Designing an antibody Fv against a gammaproteobacterial glutathione S-transferase

The target is a glutathione S-transferase from Gammaproteobacteria: MVTVYHVKGTRGVRVIWLCEELGIPYEVEVIDFSPRFKSSPEWRSKSPTGKVPAVTVDGFTMFESGAVCDYLLDRYGAGRLQPAPGSTDSALCRQWSWFAEATFARPLGEIVNHNRVAPAGGQVDFVIEDCKARSRICIAAIEDVV

The starting binder is an antibody Fv: VH: QVQLQESGPGLVKPSETLSLTCTVSGGSISNSRYFWGWIRQPPGKGLEWIGSIHYSGTTVYNPSLKSRVTISVDTSKNQFSLKMNSMTAADTAVYYCARLDRYYDDYYEVRVSRHFAYWGQGTLVTVSS VL: QSALTQPPSVSGAPGQRVAISCTGSSAYISSGQYVHWYQQLPRTAPKLLIYGNSNRPSGVPDRFSGSQSGTSASLVITGLQPEDEADYFCQSKERFSHQLVFGTGTKVTVL

Here is the predicted structure of the unmutated complex.
């Protein structure tokens, strides 16, 4: 049984979507995303950084939605929705998945976070412009392969 | 319209195994959205969930019964079944099968909770020597 | 102790309003833990009456309504009719374990 610990509007929908696509039986536990809950020992045992989603599969608990999706594809997918293991297509699929989460998402997330948490008049233009420049490099790399 | 019908013996001797089958008509058991459940009700008493199965074979059991219960599915016959070992007089009850549907929560925009949308008529199982 | 507690019985005259409570811990009733209700007429199978706290399936009269607040849920019958004399059960899921649990049941008597 797959259990997705979910908060509205977060990456947990990736796992839910995959379960629907593969016909995997799953449950959704909607959680209270308060600071008290996020820091609780029980939640931190499932999600060390307090973030969502966390996913339990037959008593085995994971976090990182991308890693969870890869695991579910391997366990339940029967070769669907991913290239054959060991193929160059599989390598490129993994490369671009990590690019999306680790390389491209970071400068975009920093722009949003900087604008959201900076005090009024406290934005640092260099930080924002550097994130934009790094994002433009990522866009150019995507453009070259599409 | 989905219909469910329980079948099996109405009398079981103490220590023996109960075997019940639920036949589903008007719909397919091979639907990824539904679980299929067994519930029992001792005469004059409340409802107790026994367990549920997905057509893939994934099962969830009531922890108090798990050690002596097996639920299985036969997709080719559009049926699911209950086996309960070591029957005692306390297991005398009406046994129901039911389809579990999912509630879609508009606010969370996901399917979250399960409820027993369609029930069989029930079959009385008496445990007596 | 039962996970979901209901009063053993409630009664009312025809046309009156009755309410049935279902109480549990936040593991059974809370935001994100939904309550469903079933009607069981004498010598019949239970029938789904309310799902997802407050939704009526097709064919259930609008005199039946459900609500949830805190760790409690309520089924209300307005305009009580003789045919409403039945047993009523709430049901939810235990958070994290996937255990489905029924309430203790309430007999509604129409006077």
């Amino acid at each position: 049984m797959v259990t997705v610990y979910h908060v509205k509007g977060t990456r947990g929908v990736r796992v839910i979507w995959l379960c629907e696509e593969l016909g995997i039986p799953y449950e959704v536990e909607v959680i209270d995303f308060s600071p008290r809950f996020k820091s609780s020992p029980e939640w931190r045992s499932k999600s060390p950084t307090g973030k969502v989603p966390a996913v339990t599969v037959d008593g085995f608990t994971m976090f990182e939605s991308g890693a969870v999706c890869d695991y579910l594809l391997d366990r339940y997918g029967a070769g669907r929705l991913q290239p054959a293991p060991g193929s160059t297509d599989s390598a490129l699929c993994r490369q671009w998945s990590w690019f999306a989460e680790a390389t491209f998402a970071r400068p975009l997330g920093e722009i949003v976070n900087h604008n959201r948490v900076a005090p009024a008049g406290g934005q640092v233009d260099f930080v924002i412009e550097d994130c934009k420049a790094r994002s433009r490099i990522c866009i150019a790399a995507i453009e070259d392969v599409v | 319209q989905v219909q469910l019908q329980e079948s099996g013996p109405g009398l079981v001797k103490p220590s023996e195994t109960l075997s019940l089958t639920c036949t589903v008509s008007g719909g397919s058991i091979s639907n990824s959205r539904y679980f299929w459940g067994w519930i029992r009700q001792p005469p004059g008493k409340g409802l107790e969930w026994i367990g549920s199965i997905h057509y893939s074979g994934t099962t969830v059991y009531n922890p108090s019964l798990k050690s002596r219960v097996t639920i299985s599915v036969d997709t080719s016959k559009n049926q699911f079944s209950l086996k309960m070992n070591s029957m005692t007089a306390a297991d005398t009850a009406v046994y129901y099968c039911a389809r579990l549907d999912r509630y879609y929560d508009d606010y969370y925009e996901v399917r979250v909770s399960r409820h027993f949308a369609y029930w069989g008529q029930g079959t009385l199982v008496t445990v007596s020597s | 102790q039962s996970a979901l507690t209901q009063p053993p019985s409630v009664s009312g005259a025809p046309g009156q309003r009755v309410a049935i409570s279902c109480t549990g811990s936040s593991a059974y009733i809370s935001s994100g833990q939904y309550v469903h209700w079933y009607q069981q007429l004498p010598r019949t199978a239970p029938k789904l009456l309310i799902y997802g706290n407050s939704n009526r399936p097709s064919g259930v009269p609008d005199r039946f309504s459900g609500s949830q607040s805190g760790t409690s849920a309520s089924l209300v019958i307005t305009g009580l009719q003789p045919e409403d004399e039945a047993d009523y059960f709430c049901q939810s899921k235990e958070r994290f374990s996937h255990q489905l649990v029924f309430g203790t049941g309430t007999k509604v008597t129409v006077l």

The site centers on the target strand from Y26 to V30, which carries the acidic E27 and E29. Around it lie strand residues T3, Y5 and H6, helical I16 and E20, and loop residues M1, K8, G23 and P25. Binder residues take the prefix H: for the heavy chain or L: for the light chain, and target residues take none. Numbering runs sequentially along each chain. All structures and binding effects here are computed, and none is measured.

1. The first variant changes T to R at position H:58 in CDR-H2 and R to M at L:95 in CDR-L3. H:T58 rests against M1 and P25, while L:R95 forms a salt bridge with E29 and a hydrogen bond to the V30 backbone. The pair seems unfavorable to predicted binding, and the variant cannot be placed reliably on the target. A long, charged arginine may suit the nonpolar patch poorly, and methionine cannot make the polar bonds of L:R95, so either could be responsible.

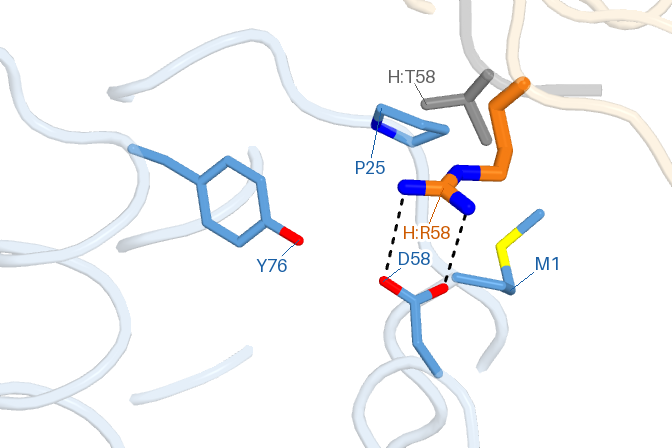
T to R at H:58 is shown near M1, P25, D58 and Y76, with the old side chain gray, the new one orange and target residues blue. Each close-up shows one of several predicted models, with close polar atoms joined by dashes; the text counts only contacts that most of the models share.

2. Next comes V to T at H:110, a CDR-H3 residue that sits against target H6 and I16. The computed verdict for binding is severe impairment, with no dependable bound structure. Threonine is nearly the same shape as valine but trades a methyl for a hydroxyl, which is probably costly to bury here.

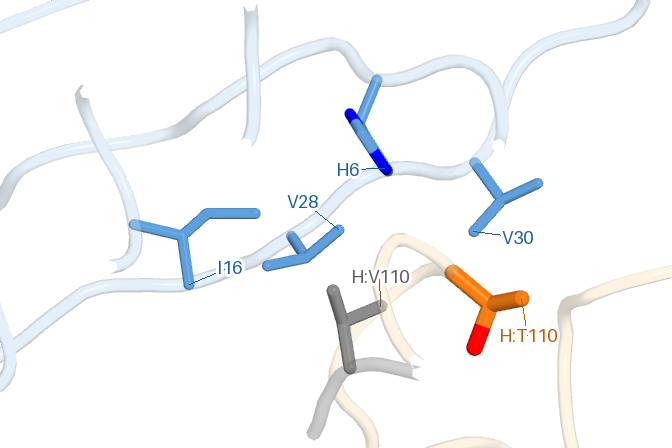
V to T at H:110 is laid onto the earlier design's pose, near H6, I16, V28 and V30.

3. This variant changes T to A at H:58, the neighbor of M1 and P25. Binding is predicted to go down, and the placement on the target becomes uncertain. With only one mutation present, the loss traces to this position. Alanine may be too short to cover the patch as threonine does.

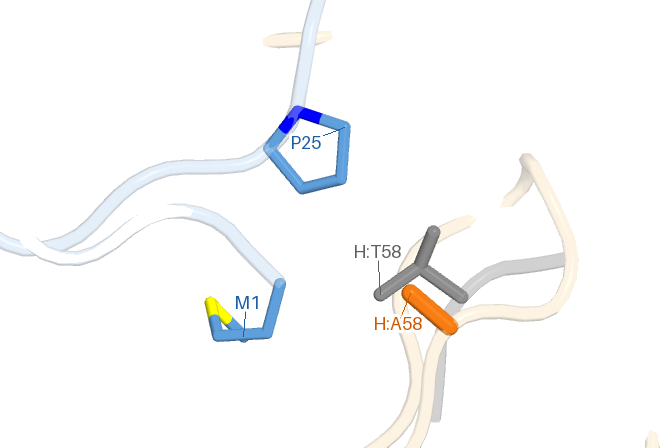
T to A at H:58 is shown with M1 and P25.

4. Here F to H at H:35 in CDR-H1 accompanies R to V at H:114 in CDR-H3. H:F35 lies on M1 and P25, and H:R114 pairs with E27 and hydrogen-bonds to the Y26 backbone. Modelled engagement with the target fades sharply, leaving no trustworthy pose. Histidine brings polarity to a greasy contact and valine removes a charge partner for E27, but their effects cannot be separated.

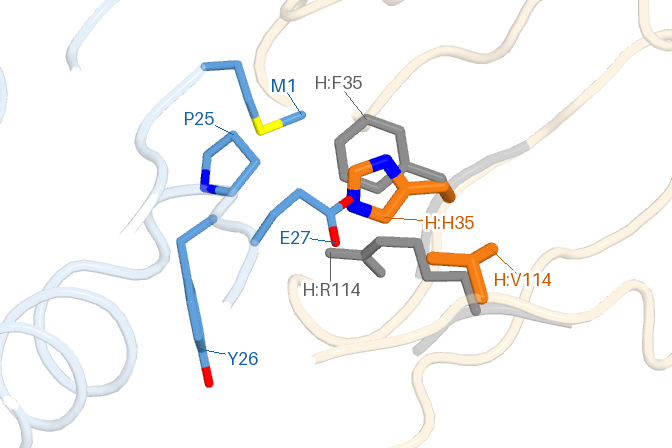
F to H at H:35 and R to V at H:114 are laid onto the earlier design's pose, near M1, P25, Y26 and E27.

5. The mutations are R to Q at H:33 in CDR-H1 and G to S at L:32 in CDR-L1. The old residues only graze E20 and V30, respectively. One would expect this variant to bind much more weakly than the best design so far, which is still the starting Fv. No convincing complex emerges, and such faint contacts do not explain so large a loss.

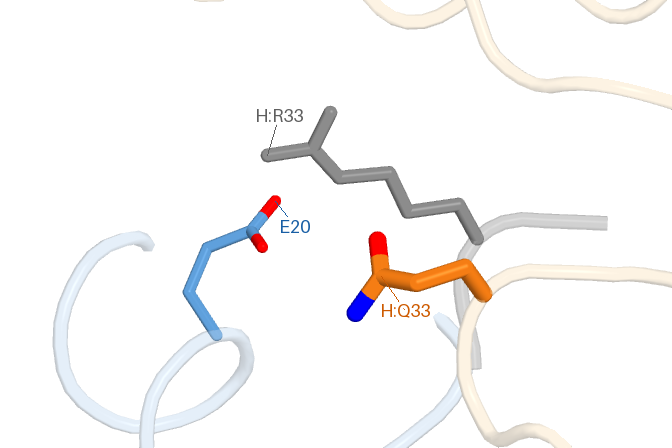
R to Q at H:33 is shown with E20.

6. This variant combines Y to N at H:107 in CDR-H3 with E to T at L:94 in CDR-L3. H:Y107 leans on K8 and hydrogen-bonds to it through its own backbone, while L:E94 just brushes E29. If tested, the variant should come out far behind the best design so far. Its position on the target is unresolved. Asparagine may be too short to lie alongside K8, though the light-chain mutation could also contribute.

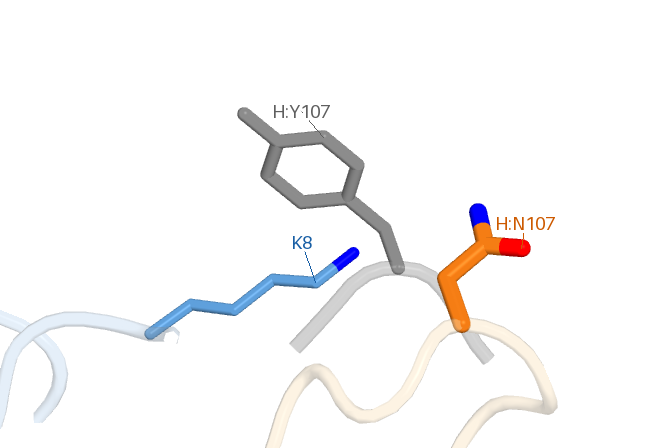
Y to N at H:107 is shown with K8.

7. Now Y to D at H:107, beside K8, joins K to Y at L:93, a CDR-L3 lysine that forms salt bridges with E27 and E29. The combination seems strongly unfavorable to predicted binding and yields no reliable pose. Tyrosine cannot balance the glutamates' charge, and aspartate adds negative charge near an already acidic site. Either change could account for the loss.

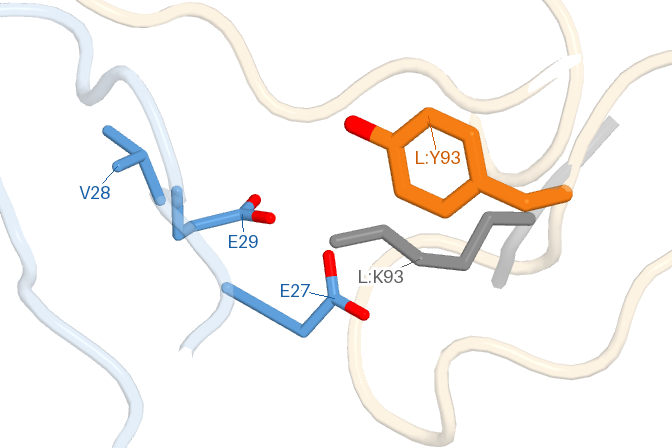
K to Y at L:93 is shown with E27, V28 and E29.

8. The mutation is R to F at H:111 in CDR-H3, where arginine makes only glancing contact with E20, Y26 and V28. The computed verdict is improvement, and this becomes the best design so far. H:F111 touches the same residues just as lightly. The visible change is at H:R102, which leaves Y26 and E27 to form a salt bridge with E20. The benefit may therefore be indirect, with the loop settling differently once one of its charges is gone.

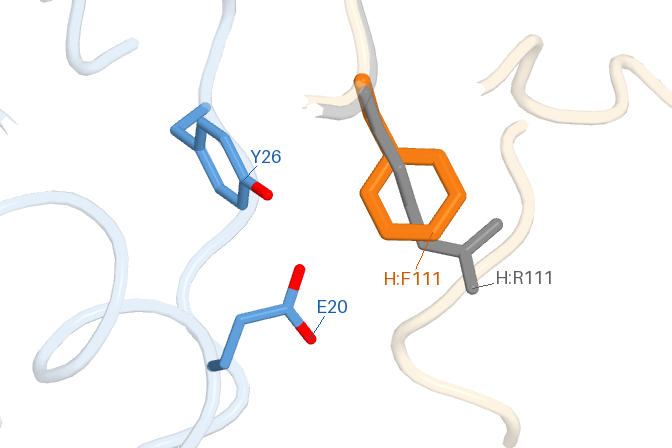
R to F at H:111 is shown with E20 and Y26.

9. With H:F111 carried forward, Q changes to H at L:33 in CDR-L1. This glutamine hydrogen-bonds to E29 in the starting design but now only skims it. Predicted binding stays flat, and the mutation is not kept. Histidine is equally remote from E29, which suggests that little depends on this contact.

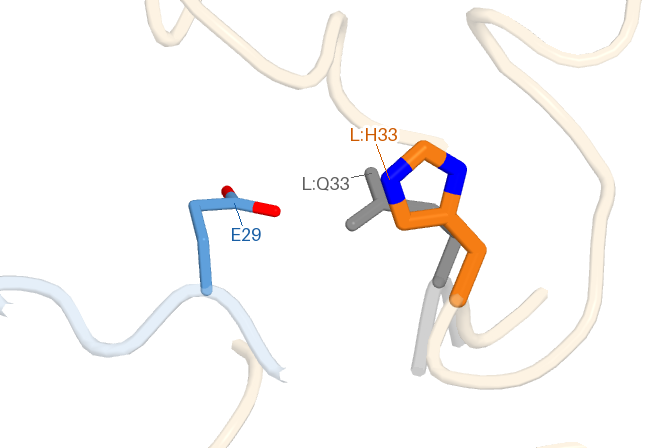
Q to H at L:33 is shown with E29.

10. This variant changes Y to R at H:107, where both ring and backbone meet K8. Modelled engagement remains steady, so tyrosine stays. Arginine preserves the backbone hydrogen bond but loses the side-chain contact, and H:E109 moves against K8. Elsewhere, H:V110 shifts from I16 to V28, L:K93 loses its salt bridge with E29, and L:R95 trades its bond to V30 for contact with E29. These changes may roughly cancel, and the aromatic ring appears dispensable.

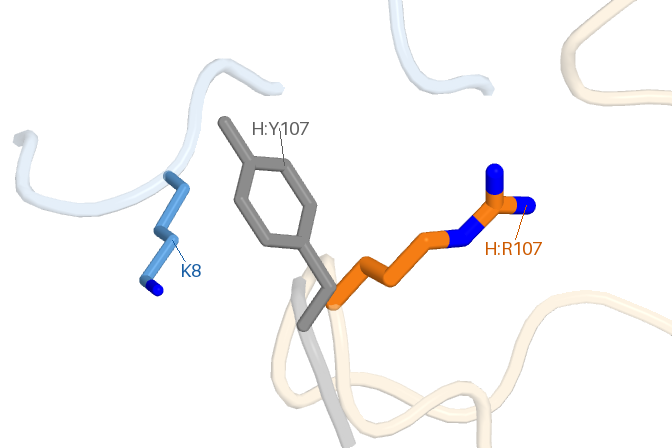
Y to R at H:107 is shown with K8.

11. Here Y to D at H:107, next to K8, comes with F to R at H:111, which lightly touches E20, Y26 and V28. One would expect this variant to bind far more weakly than the best design so far. No credible pose is found. Restoring H:R111 undoes the earlier gain, but the starting design holds a pose with that arginine and differs only at H:107. Aspartate therefore probably does harm of its own, despite the nearby lysine.

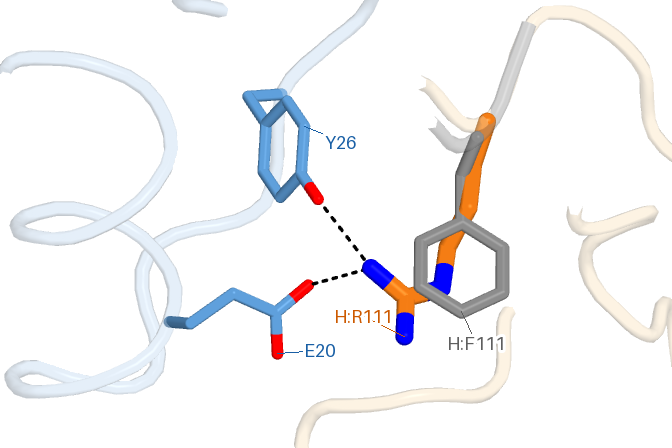
F to R at H:111 is shown with E20 and Y26.

12. The mutations are T to Y at H:58, against M1 and P25, and R to K at H:114, which bonds to E27 and the Y26 backbone. If tested, this variant should come out behind the best design so far. Tyrosine still covers M1 and P25, and H:V110 gains contact with V28. Lysine keeps the salt bridge but loses the backbone bond. That loss or the bulk of tyrosine could explain the decline.

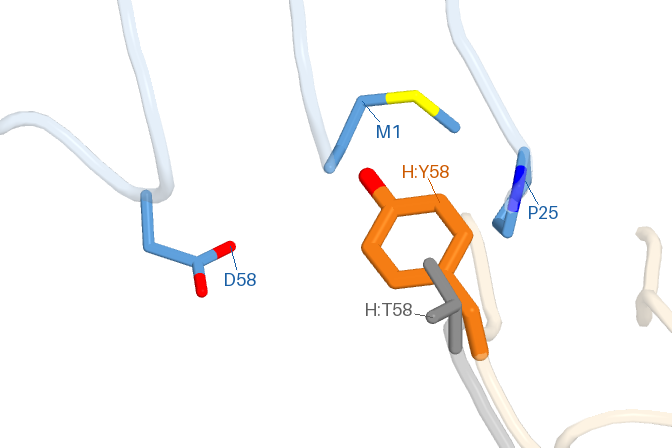
T to Y at H:58 is shown with M1, P25 and D58.

13. This variant pairs F to Y at H:35, on M1 and P25, with V to F at H:110, on target H6 and I16. Together they seem very unfavorable to predicted binding, and the binder finds no settled placement. Phenylalanine may overfill the space that valine occupies, or the added hydroxyl at H:35 may sit badly on a nonpolar surface.

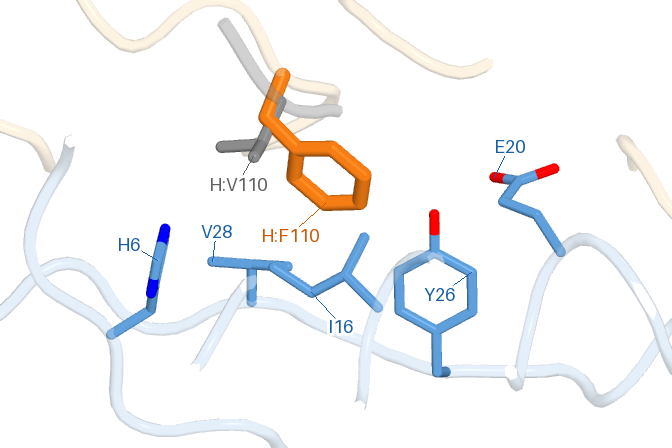
V to F at H:110 is shown with H6, I16, E20, Y26 and V28.

14. Next are H to F at H:54 in CDR-H2 and R to F at L:95. H:H54 touches P25, and L:R95 hydrogen-bonds to the V30 backbone. The computed verdict is impairment. H:F54 reaches G23 as well as P25, while H:S32 loses G23. L:F95 lies against E29, I31 and F37, and L:F96 gains E42 and K46 but loses its backbone bond to E29. The added packing may not repay the lost hydrogen bonds along the strand, although neither mutation is isolated.

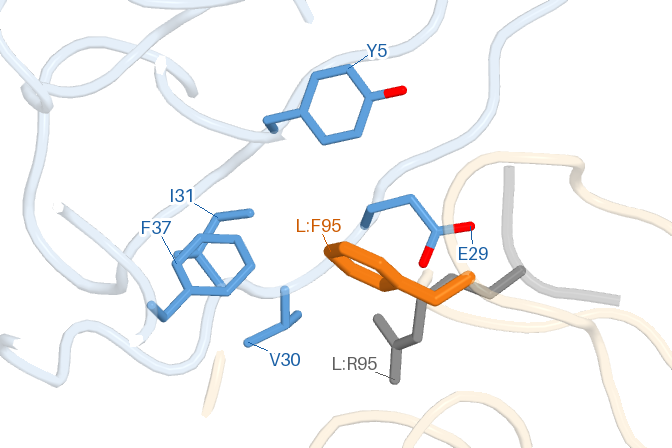
R to F at L:95 is shown with Y5, E29, V30, I31 and F37.

15. This variant changes G to Y at L:32 in CDR-L1 and Q to L at L:99 in CDR-L3. Neither old residue has a lasting contact with the target in the best design so far. Binding is predicted to go up, and both mutations are carried forward. L:Y32 spreads over V30, I31 and D32, while L:L99 stays out of contact. H:Y108 gains K8, L:F96 gains I31, and L:H98 hydrogen-bonds to E27. Meanwhile H:R114 lets go of Y26 and E27, and L:K93 releases E27. The surface covered by tyrosine is a plausible cause, but leucine could help by shaping its loop.

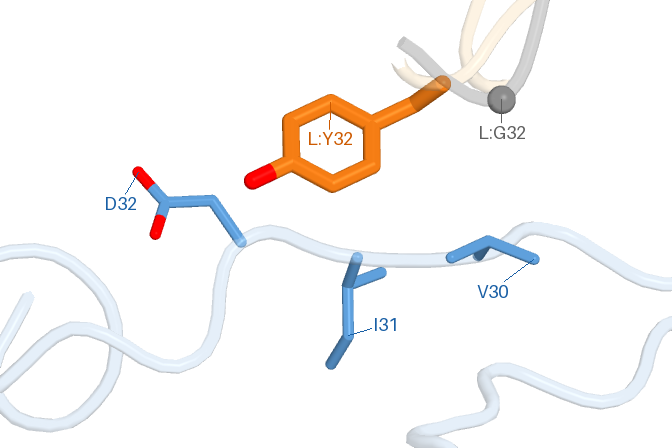
G to Y at L:32 is shown with V30, I31 and D32.

16. The mutation is S to Y at H:32 in CDR-H1, where serine rests on G23. Modelled engagement remains steady, and serine is retained. Tyrosine keeps the G23 contact, lies against E20 and hydrogen-bonds to it. An exposed hydrogen bond competes with water, which may explain why it adds little.

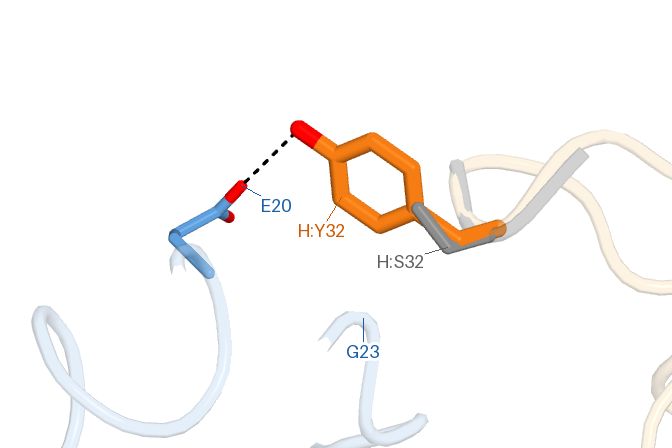
S to Y at H:32 is shown with E20 and G23.

The best design overall comes from variant 15 and carries R to F at H:111, G to Y at L:32 and Q to L at L:99. Its predicted binding is far better than that of the starting Fv, with moderate confidence in the modelled interface.

Its sequence is: VH: QVQLQESGPGLVKPSETLSLTCTVSGGSISNSRYFWGWIRQPPGKGLEWIGSIHYSGTTVYNPSLKSRVTISVDTSKNQFSLKMNSMTAADTAVYYCARLDRYYDDYYEVFVSRHFAYWGQGTLVTVSS VL: QSALTQPPSVSGAPGQRVAISCTGSSAYISSYQYVHWYQQLPRTAPKLLIYGNSNRPSGVPDRFSGSQSGTSASLVITGLQPEDEADYFCQSKERFSHLLVFGTGTKVTVL

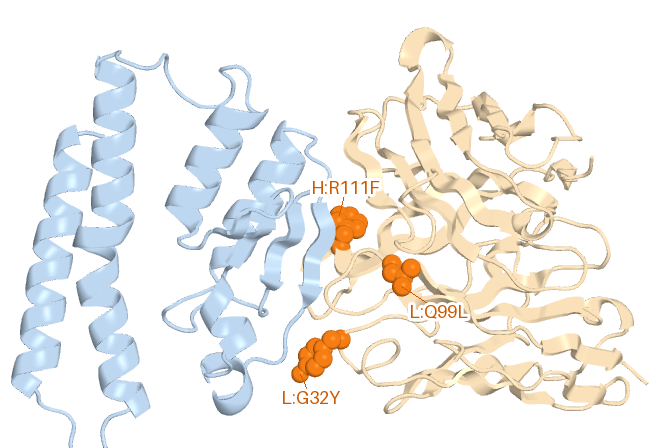
The whole final complex shows the target in pale blue, the binder in pale orange and the side chains that differ from the start as orange spheres.

Against this target, the predictions favor a compact nonpolar valine at H:110 for target H6 and I16, and H:F35, H:H54 and H:T58 over the patch around M1 and P25. They favor aromatic cover around the far end of the strand, from H:Y108 on K8 and V30, L:Y32 on V30 to D32, and L:F96 on Y5, E29, I31 and F37. Phenylalanine is preferred to arginine at H:111, and H:107 accepts tyrosine or arginine, both keeping the backbone bond to K8.

The preferred design meets the glutamates with H:R102 at E20, L:K93 at E29 and L:H98 at E27, while L:R95 and L:F96 hydrogen-bond along the strand. The predictions argue against threonine at H:110, alanine at H:58 and probably aspartate at H:107. Replacing H:F35, H:R114, L:K93 or L:R95 also calls for caution, though that evidence comes only from paired mutations. Extra contacts alone do not ensure better predicted binding.